# Side-chain swaps in an antibody Fv designed against a VapC family toxin

Target, a type II toxin-antitoxin system VapC family toxin from the DPANN group: MKQKYYLDTCIWRDYYENRSDKFRPLGEWALELLNLIIKNKDEILVSELVIKELGTEYSKGRIKDLFEINGVTILFIPTLQQQRFEAIKLSQKRKVHASDALHAVLARDNKAILVSRDNHFLELLDIVDVKKPEDLI

Starting antibody Fv: VH: QVQLVQSGAEVKKPGASVKVSCKASGYTFTKYRIHWVRQAPGQGLEWMGEIYPKNGITNYNEKFKSRVTMTRDTSTSTVYMELSSLRSEDTAVYYCARAKGRLSLDLWGQGTTVTVSS VL: DIQMTQSPSSLSASVGDRVTITCRASQGILKFLAWYQQKPGKAPKLLIYSASKLHTGVPSRFSGSGSGTDFTFTISSLQPEDIATYYCQQLYSRPVTFGQGTKLEIK

Predicted complex (target, then binder):
């Protein structure tokens, strides 16, 4: 059975820019996860929300190039109105940003592991499986 | 027009330092990393390192790490590469290049010739 | 460090010939490979990125293929203006490394 991964926007940035901080090779870890996904023939899901968030920093041409990863299956998933409503309610109830709640709802409904470093997702572990790239590789 | 324009040629003595500038125009300076690549006469291309103008974070090739410093000035859209303790084998053309993520170096400066001679 | 090895180091061909240059990485780099053209006295110019994607404005006679460790660059019909040195480059991991170059001459 193919595993599905939903990468939040920061993971895409880590990969694309090959980001690092003083002690952590964030971009290398993101790339190793992509390599593992390719090797296992698993799938990556991309939502409209991820594209919108990338669009705040990247032109449409750069986003297109970013998603042209030969060897990986990328599925672009729609966002349903019911999911938007659920995310708003979840955001208010759990005191998380609505965008984080929507990422979690989308990953859950597509049976995907949400890949993120954001500790706000600790409030949502009952509804979605959240992992850092380095915990999967 | 989209371009990287570098400072002019330099002649230096061994032990000195050189600081090469690279001015970006025609695109959003802070959204692309800048790499530095050198080419000794008759030789291939050698990566020296990179800088991200948004936050100033650098990554250097270990070969140069003790002697190279890369900086940027966002108000003038300019990056700088300074190489210290120059030796004759540092004689080369030094290029700056804009990176498109980890996919390519899609825009190159014209090159700056640095000659190190006694 | 990932070593990039180009072959051949030089070659001579006639106008209209099909020209092939290979590049081998010392470890797998997926498709994070770019090809550059450099004419004497000029800066390198990007031709191909992601192993096979043609950069904007580059003539369609240029192409690239491969993944993993073995990559091929092809000029389908050599033109006089294609006299240059060609470099492959990996952007998979730091340090970024280049092949040693292939000098292409017209007979």
């Amino acid at each position: 059975m193919k595993q599905k991964y939903y990468l939040d926007t920061c993971i895409w940035r880590d990969y694309y820019e090959n980001r690092s901080d003083k002690f952590r090779p964030l971009g290398e870890w993101a790339l190793e996860l992509l390599n593992l996904i390719i090797k296992n023939k698993d799938e990556i899901l991309v939502s409209e929300l991820v594209i919108k968030e990338l669009g705040t920093e990247y032109s449409k041409g750069r986003i297109k190039d970013l998603f042209e990863i030969n060897g990986v299956t990328i599925l672009f998933i729609p966002t349903l109105q019911q999911q938007r409503f659920e995310a708003i309610k979840l955001s208010q109830k759990r005191k998380v940003h609505a965008s984080d709640a929507l990422h979690a709802v989308l990953a859950r409904d597509n049976k995907a592991i949400l890949v993120s470093r954001d500790n706000h997702f600790l409030e949502l572990l009952d509804i979605v499986d959240v992992k850092k790239p380095e915990d999967l590789i | 027009q989209v371009q990287l324009v570098q400072s002019g040629a330099e002649v230096k003595k061994p032990g000195a330092s050189v600081k090469v500038s690279c001015k970006a125009s025609g695109y959003t300076f802070t959204k692309y990393r800048i790499h530095w690549v050198r080419q000794a006469p008759g030789q291939g291309l050698e990566w020296m390192g990179e800088i991200y103008p948004k936050n100033g974070i650098t990554n250097y090739n270990e070969k140069f790490k003790s002697r190279v410093t890369m900086t940027r000035d966002t108000s003038t859209s300019t990056v700088y590469m300074e190489l210290s303790s120059l030796r004759s084998e540092d004689t080369a053309v030094y290029y700056c290049a804009r990176a498109k993520g980890r996919l390519s170096l899609d825009l190159w400066g014209q090159g700056t010739t640095v000659t190190v001679s006694s | 460090d990932i070593q990039m090895t180009q072959s051949p180091s030089s070659l001579s061909a006639s106008v209209g010939d099909r020209v092939t240059i290979t590049c081998r990485a010392s470890q797998g780099i997926l498709k994070f490979l770019a090809w550059y053209q450099q004419k004497p006295g000029k800066a390198p110019k990007l031709l191909i990125y992601s192993a096979s994607k043609l950069h904007t404005g580059v003539p369609s006679r240029f192409s690239g293929s491969g993944s993993g460790t073995d990559f091929t660059f092809t000029i389908s019909s050599l033109q006089p203006e294609d006299i240059a040195t060609y470099y492959c480059q990996q952007l998979y991991s730091r340090p970024v490394t280049f092949g040693q170059g292939t000098k292409l001459e017209i007979k």

Residues were numbered sequentially along each chain, without an antibody numbering scheme. The modelled site centered on target Y15, Y16, E17 and N18, where a helix ran into a loop. Around them lay a charged patch of target E57, R62 and D65, and a partly hydrophobic helical face bearing target L31, N35 and I38.

All structures and outcomes were computed rather than measured, with each effect judged by comparing predicted interfaces. Every mutant was built from, and compared with, the best design so far, called the baseline.

## 1. Heavy K31F

The heavy K31F mutant was far less likely to bind, by the model. In CDR-H1, the lysine had hydrogen-bonded to target R62 through its backbone. Phenylalanine could in principle make the same bond, so that contact did not explain the drop, and the mutant could not be placed reliably enough to show new ones.

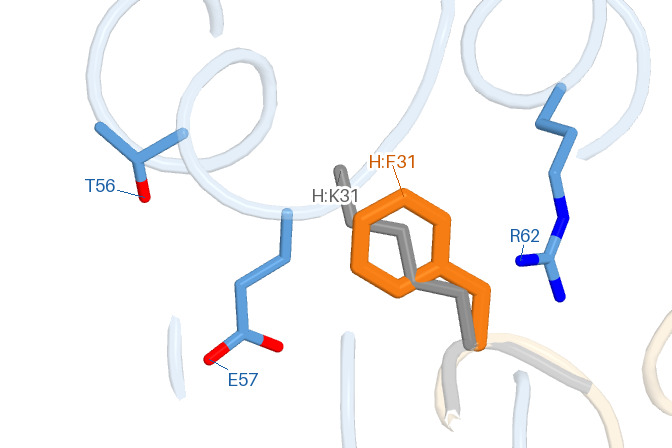
Heavy K31F overlaid on the baseline pose, with the old side chain gray, the new one orange, and target T56, E57 and R62 blue. These views use one predicted model apiece and draw its polar contacts as dashes; only those that persist from model to model count as bonds in the text.

## 2. Light R94E

The calculation strongly disfavored light R94E. This CDR-L3 arginine had rested against target N18 and hydrogen-bonded to its backbone, whereas the mutant had no dependable binding geometry. Glutamate reverses the charge and cannot donate a hydrogen bond to a backbone carbonyl, either of which may have mattered.

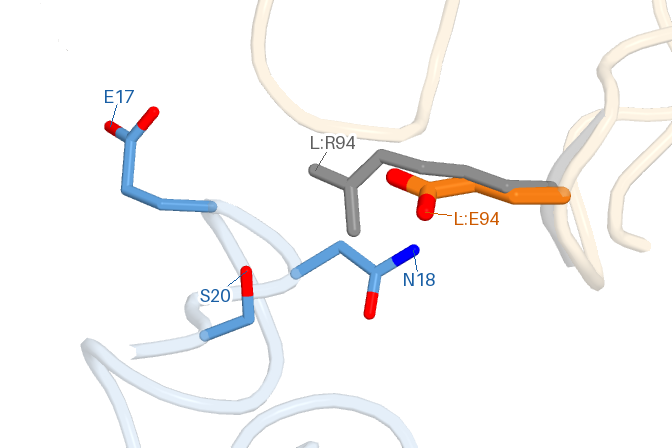
Light R94E overlaid on the baseline pose, beside target E17, N18 and S20.

## 3. Heavy L103Y

Heavy L103Y was inferior by the score. Like the CDR-H3 leucine it replaced, the tyrosine lay against target Y16 and D65, and it added a hydrogen bond to the latter's backbone. Elsewhere, light R94 gained a backbone hydrogen bond to target E28, while light F32 lost contact with target L31. The larger ring may have shifted the fit at a cost that the added bonds did not repay.

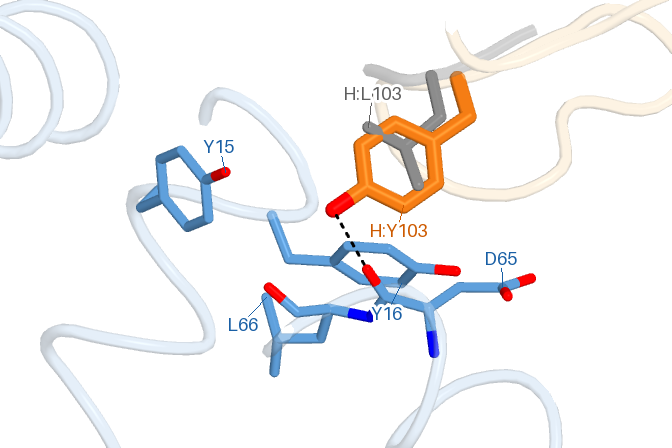
Heavy L103Y with target Y15, Y16, D65 and L66.

## 4. Heavy R102L

By the model, heavy R102L was about as likely to bind as the baseline, and it was not kept. The CDR-H3 arginine had contacted target Y15, N18 and L31, with hydrogen bonds to target N18 and the backbones of Y15, Y16 and G27. With leucine, the antibody docked differently: the new residue met target E28 and E32 and bonded to E28 through its backbone. The tie therefore compared two arrangements and did not show that leucine could fill the arginine's role.

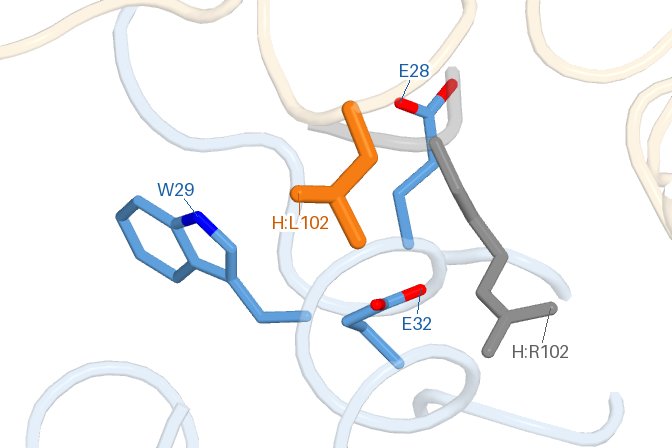
Heavy R102L near target E28, W29 and E32, with the baseline overlaid on the mutant's pose.

## 5. Heavy R102Y and light S50E

Together, heavy R102Y and light S50E were strongly disfavored by the calculation. The first swap removed the arginine's network around target Y15 and N18, and the second put a charge at a CDR-L2 position that had made no consistent contact. No reliable complex emerged. A poorly fitting ring or repulsion from target D65 and E68 were both plausible, but the two swaps could not be separated.

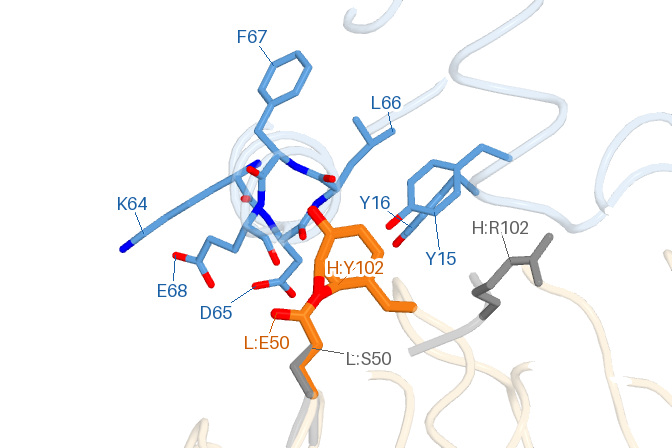
Heavy R102Y and light S50E overlaid on the baseline pose, near target Y15, Y16, D65 and E68.

## 6. Heavy G101R

Heavy G101R proved far inferior by the score. The CDR-H3 glycine had only grazed target Y16, E17 and R62, and the mutant's placement was uncertain. A long cationic side chain may have lacked room there, been repelled by target R62, or disturbed a loop shape that needed glycine.

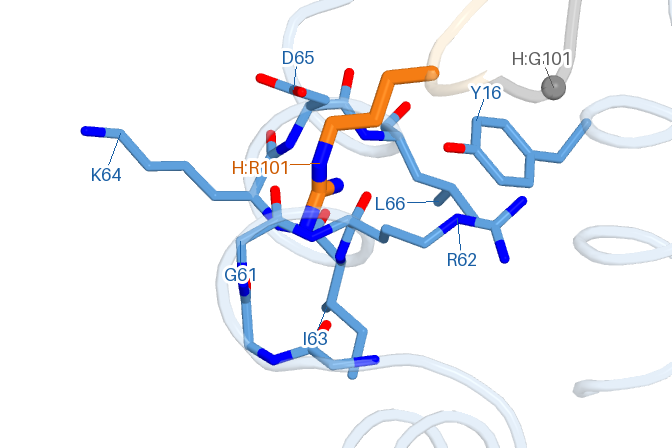
Heavy G101R overlaid on the baseline pose, with target residues including Y16, R62 and D65.

## 7. Light V96Y

The light V96Y mutant was more likely to bind, by the model, and became the baseline. Valine at this CDR-L3 position had made no stable contact, but tyrosine reached target N18 and hydrogen-bonded to it. Heavy R102 meanwhile lost its contact with target L31 and its bond to the backbone of target G27. The new polar link apparently outweighed those losses.

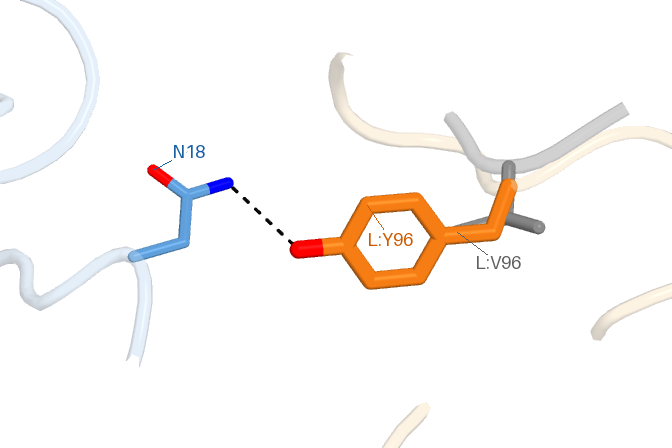
Light V96Y beside target N18.

## 8. Heavy R33K

The calculation disfavored heavy R33K. Lysine preserved this CDR-H1 position's hydrogen bond to the backbone of target E17 but lost the salt bridge to its side chain. Positive charge alone thus seemed insufficient, probably because the longer, forked arginine was better able to reach the carboxylate.

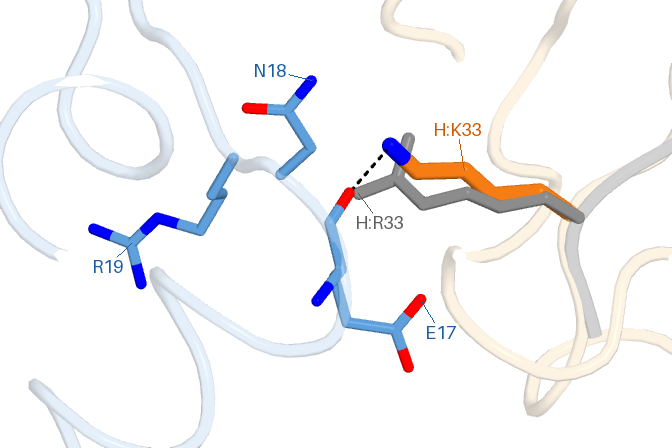
Heavy R33K with target E17, N18 and R19.

## 9. Light F32P

Light F32P was roughly level with the baseline by the score and was not carried forward. In CDR-L1, proline kept the phenylalanine's contact with target L31 but not with target Y15. Light L30 gained contact with target L31, light S52 bonded to target N70, and heavy R102 regained its bond to target G27. In exchange, heavy N59, light Y49 and light K53 lost interactions with target S20, D65 and E68, respectively. The gains and losses appeared to cancel.

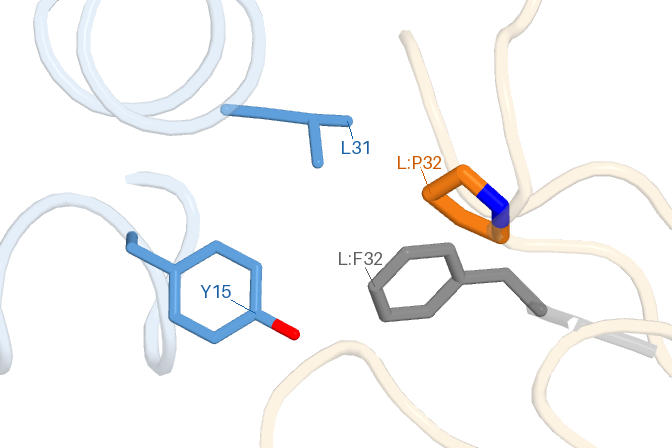
Light F32P with target Y15 and L31.

## 10. Heavy K100A and light F32L

The pair of heavy K100A and light F32L was favored by the calculation, and both swaps entered the baseline. In CDR-H3, alanine gave up the lysine's salt bridge to target D65 and only brushed target Y16 and R62. Light L32 still met target L31 but no longer target Y15, and heavy Y52 lost a hydrogen bond to target E57. These losses did not explain the improvement, and neither swap could be credited alone.

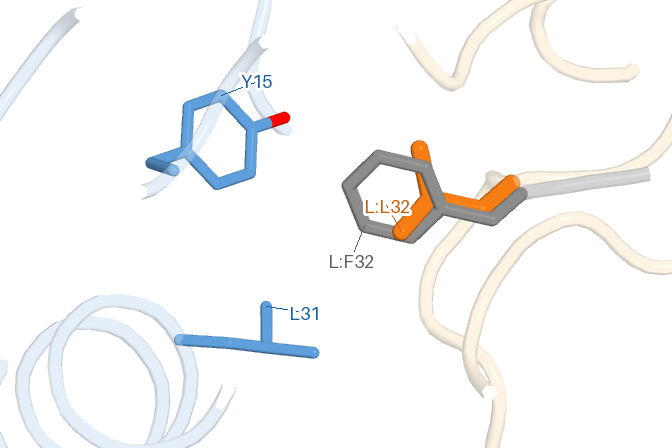
Light F32L with target Y15 and L31.

## 11. Light Y96F

With light Y96F, the design was far less likely to bind, by the model. Phenylalanine retained the ring but lost the hydrogen bond to target N18, which it scarcely reached. Because only a hydroxyl was removed, this result and the earlier gain over valine both pointed to that bond as the tyrosine's main contribution.

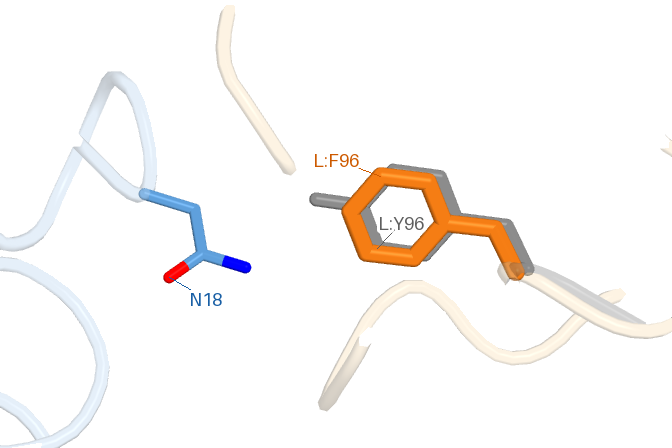
Light Y96F beside target N18.

## 12. Heavy R102G and heavy L103M

The mutant combining heavy R102G and heavy L103M was far inferior by the score. The arginine had lain across target Y15, Y16 and N18, and the leucine against target Y16 and D65. Without them, no trustworthy pose was found. Loss of the arginine side chain and a looser CDR-H3 were possible causes, although the methionine's share was unknown.

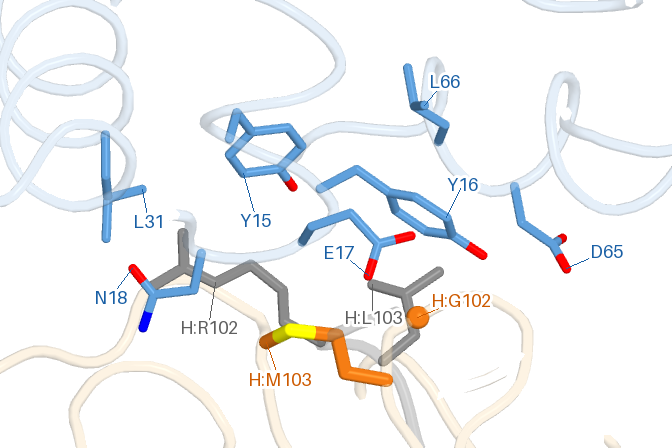
Heavy R102G and heavy L103M overlaid on the baseline pose, near target Y15, Y16, N18 and D65.

## 13. Light K53H

The calculation neither favored nor disfavored light K53H to any clear degree, so the baseline stood. The CDR-L2 lysine had formed salt bridges with target D65 and E68. Histidine lost both but stayed against target E68 and hydrogen-bonded to it, which seemed an adequate substitute.

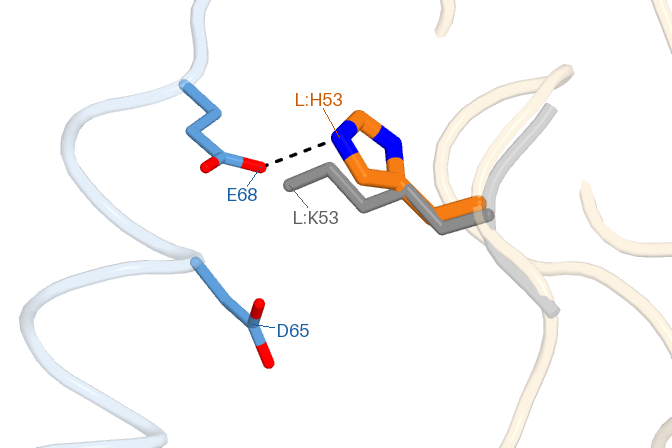
Light K53H with target D65 and E68.

## 14. Light K53L

Light K53L was about equal to the baseline by the score and was not adopted. Leucine kept contact with target E68 without either salt bridge, and heavy R33 lost its bond to the backbone of target E17. Taken with the histidine result, this suggested that charge at light position 53 added little, as is common for salt bridges exposed to water.

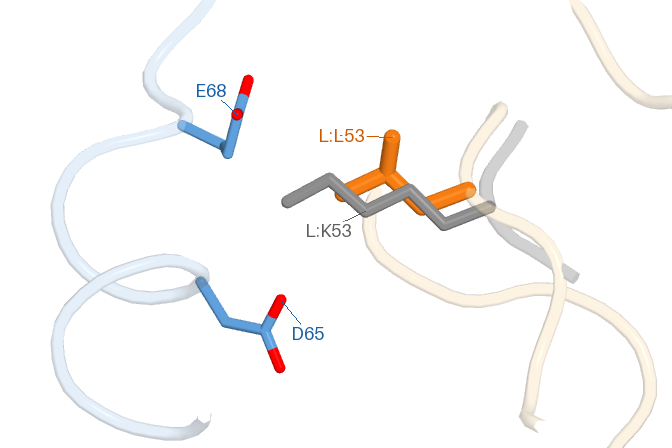
Light K53L with target D65 and E68.

## 15. Light K31N

Light K31N was superior by the score and was kept. The CDR-L1 asparagine retained the lysine's contact with target N70 and added a hydrogen bond to the backbone of target E68. Heavy Y52 also recovered its bond to target E57, while light K53 sat less closely against target E68. A short amide probably suited this target loop better than a long, flexible cation.

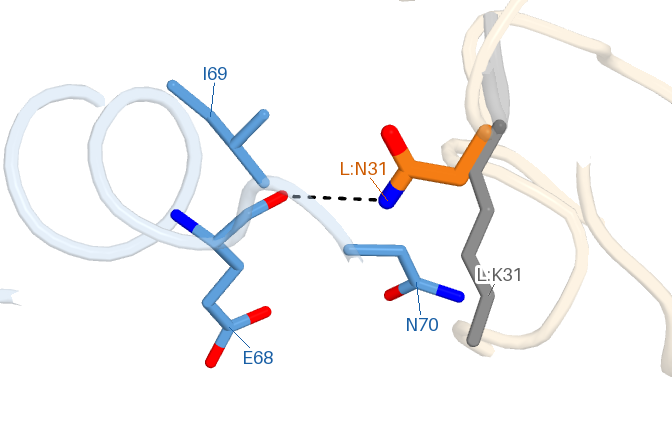
Light K31N with target E68, I69 and N70.

## The final design and the target's preferences

The best design carried heavy K100A with light K31N, F32L and V96Y. By the model, it was far more likely to bind than the starting Fv, and its interface was predicted with confidence.

Final sequence: VH: QVQLVQSGAEVKKPGASVKVSCKASGYTFTKYRIHWVRQAPGQGLEWMGEIYPKNGITNYNEKFKSRVTMTRDTSTSTVYMELSSLRSEDTAVYYCARAAGRLSLDLWGQGTTVTVSS VL: DIQMTQSPSSLSASVGDRVTITCRASQGILNLLAWYQQKPGKAPKLLIYSASKLHTGVPSRFSGSGSGTDFTFTISSLQPEDIATYYCQQLYSRPYTFGQGTKLEIK

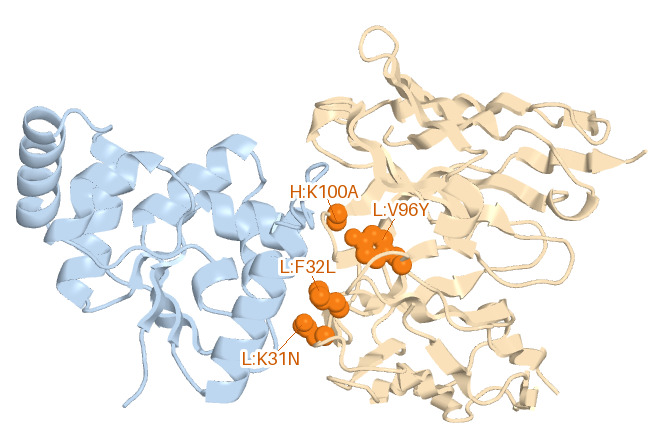
The final complex, with the target pale blue, the binder pale orange and the side chains changed from the start as orange spheres.

The predictions favored a binder anchored on target Y15 through N18. That meant arginine at heavy 33 to pair with target E17, arginine at light 94 for the backbone of target N18, and a tyrosine hydroxyl at light 96 to bond with the same residue. In this pose, heavy R102 spanned target Y15, Y16 and N18, and leucine suited heavy 103 better than tyrosine. Around that core, a short amide was preferred at light 31, while heavy Y52 and K54 engaged target E57 and light Y92 met target L31 and N35, although those three binder positions were never varied.

The calculations were more permissive at light 32, which did not need an aromatic ring, and at light 53 and heavy 100, whose salt bridges appeared dispensable. They argued against phenylalanine at heavy 31, arginine in place of glycine at heavy 101, and swaps that stripped the polar side-chain contacts to target E17 and N18.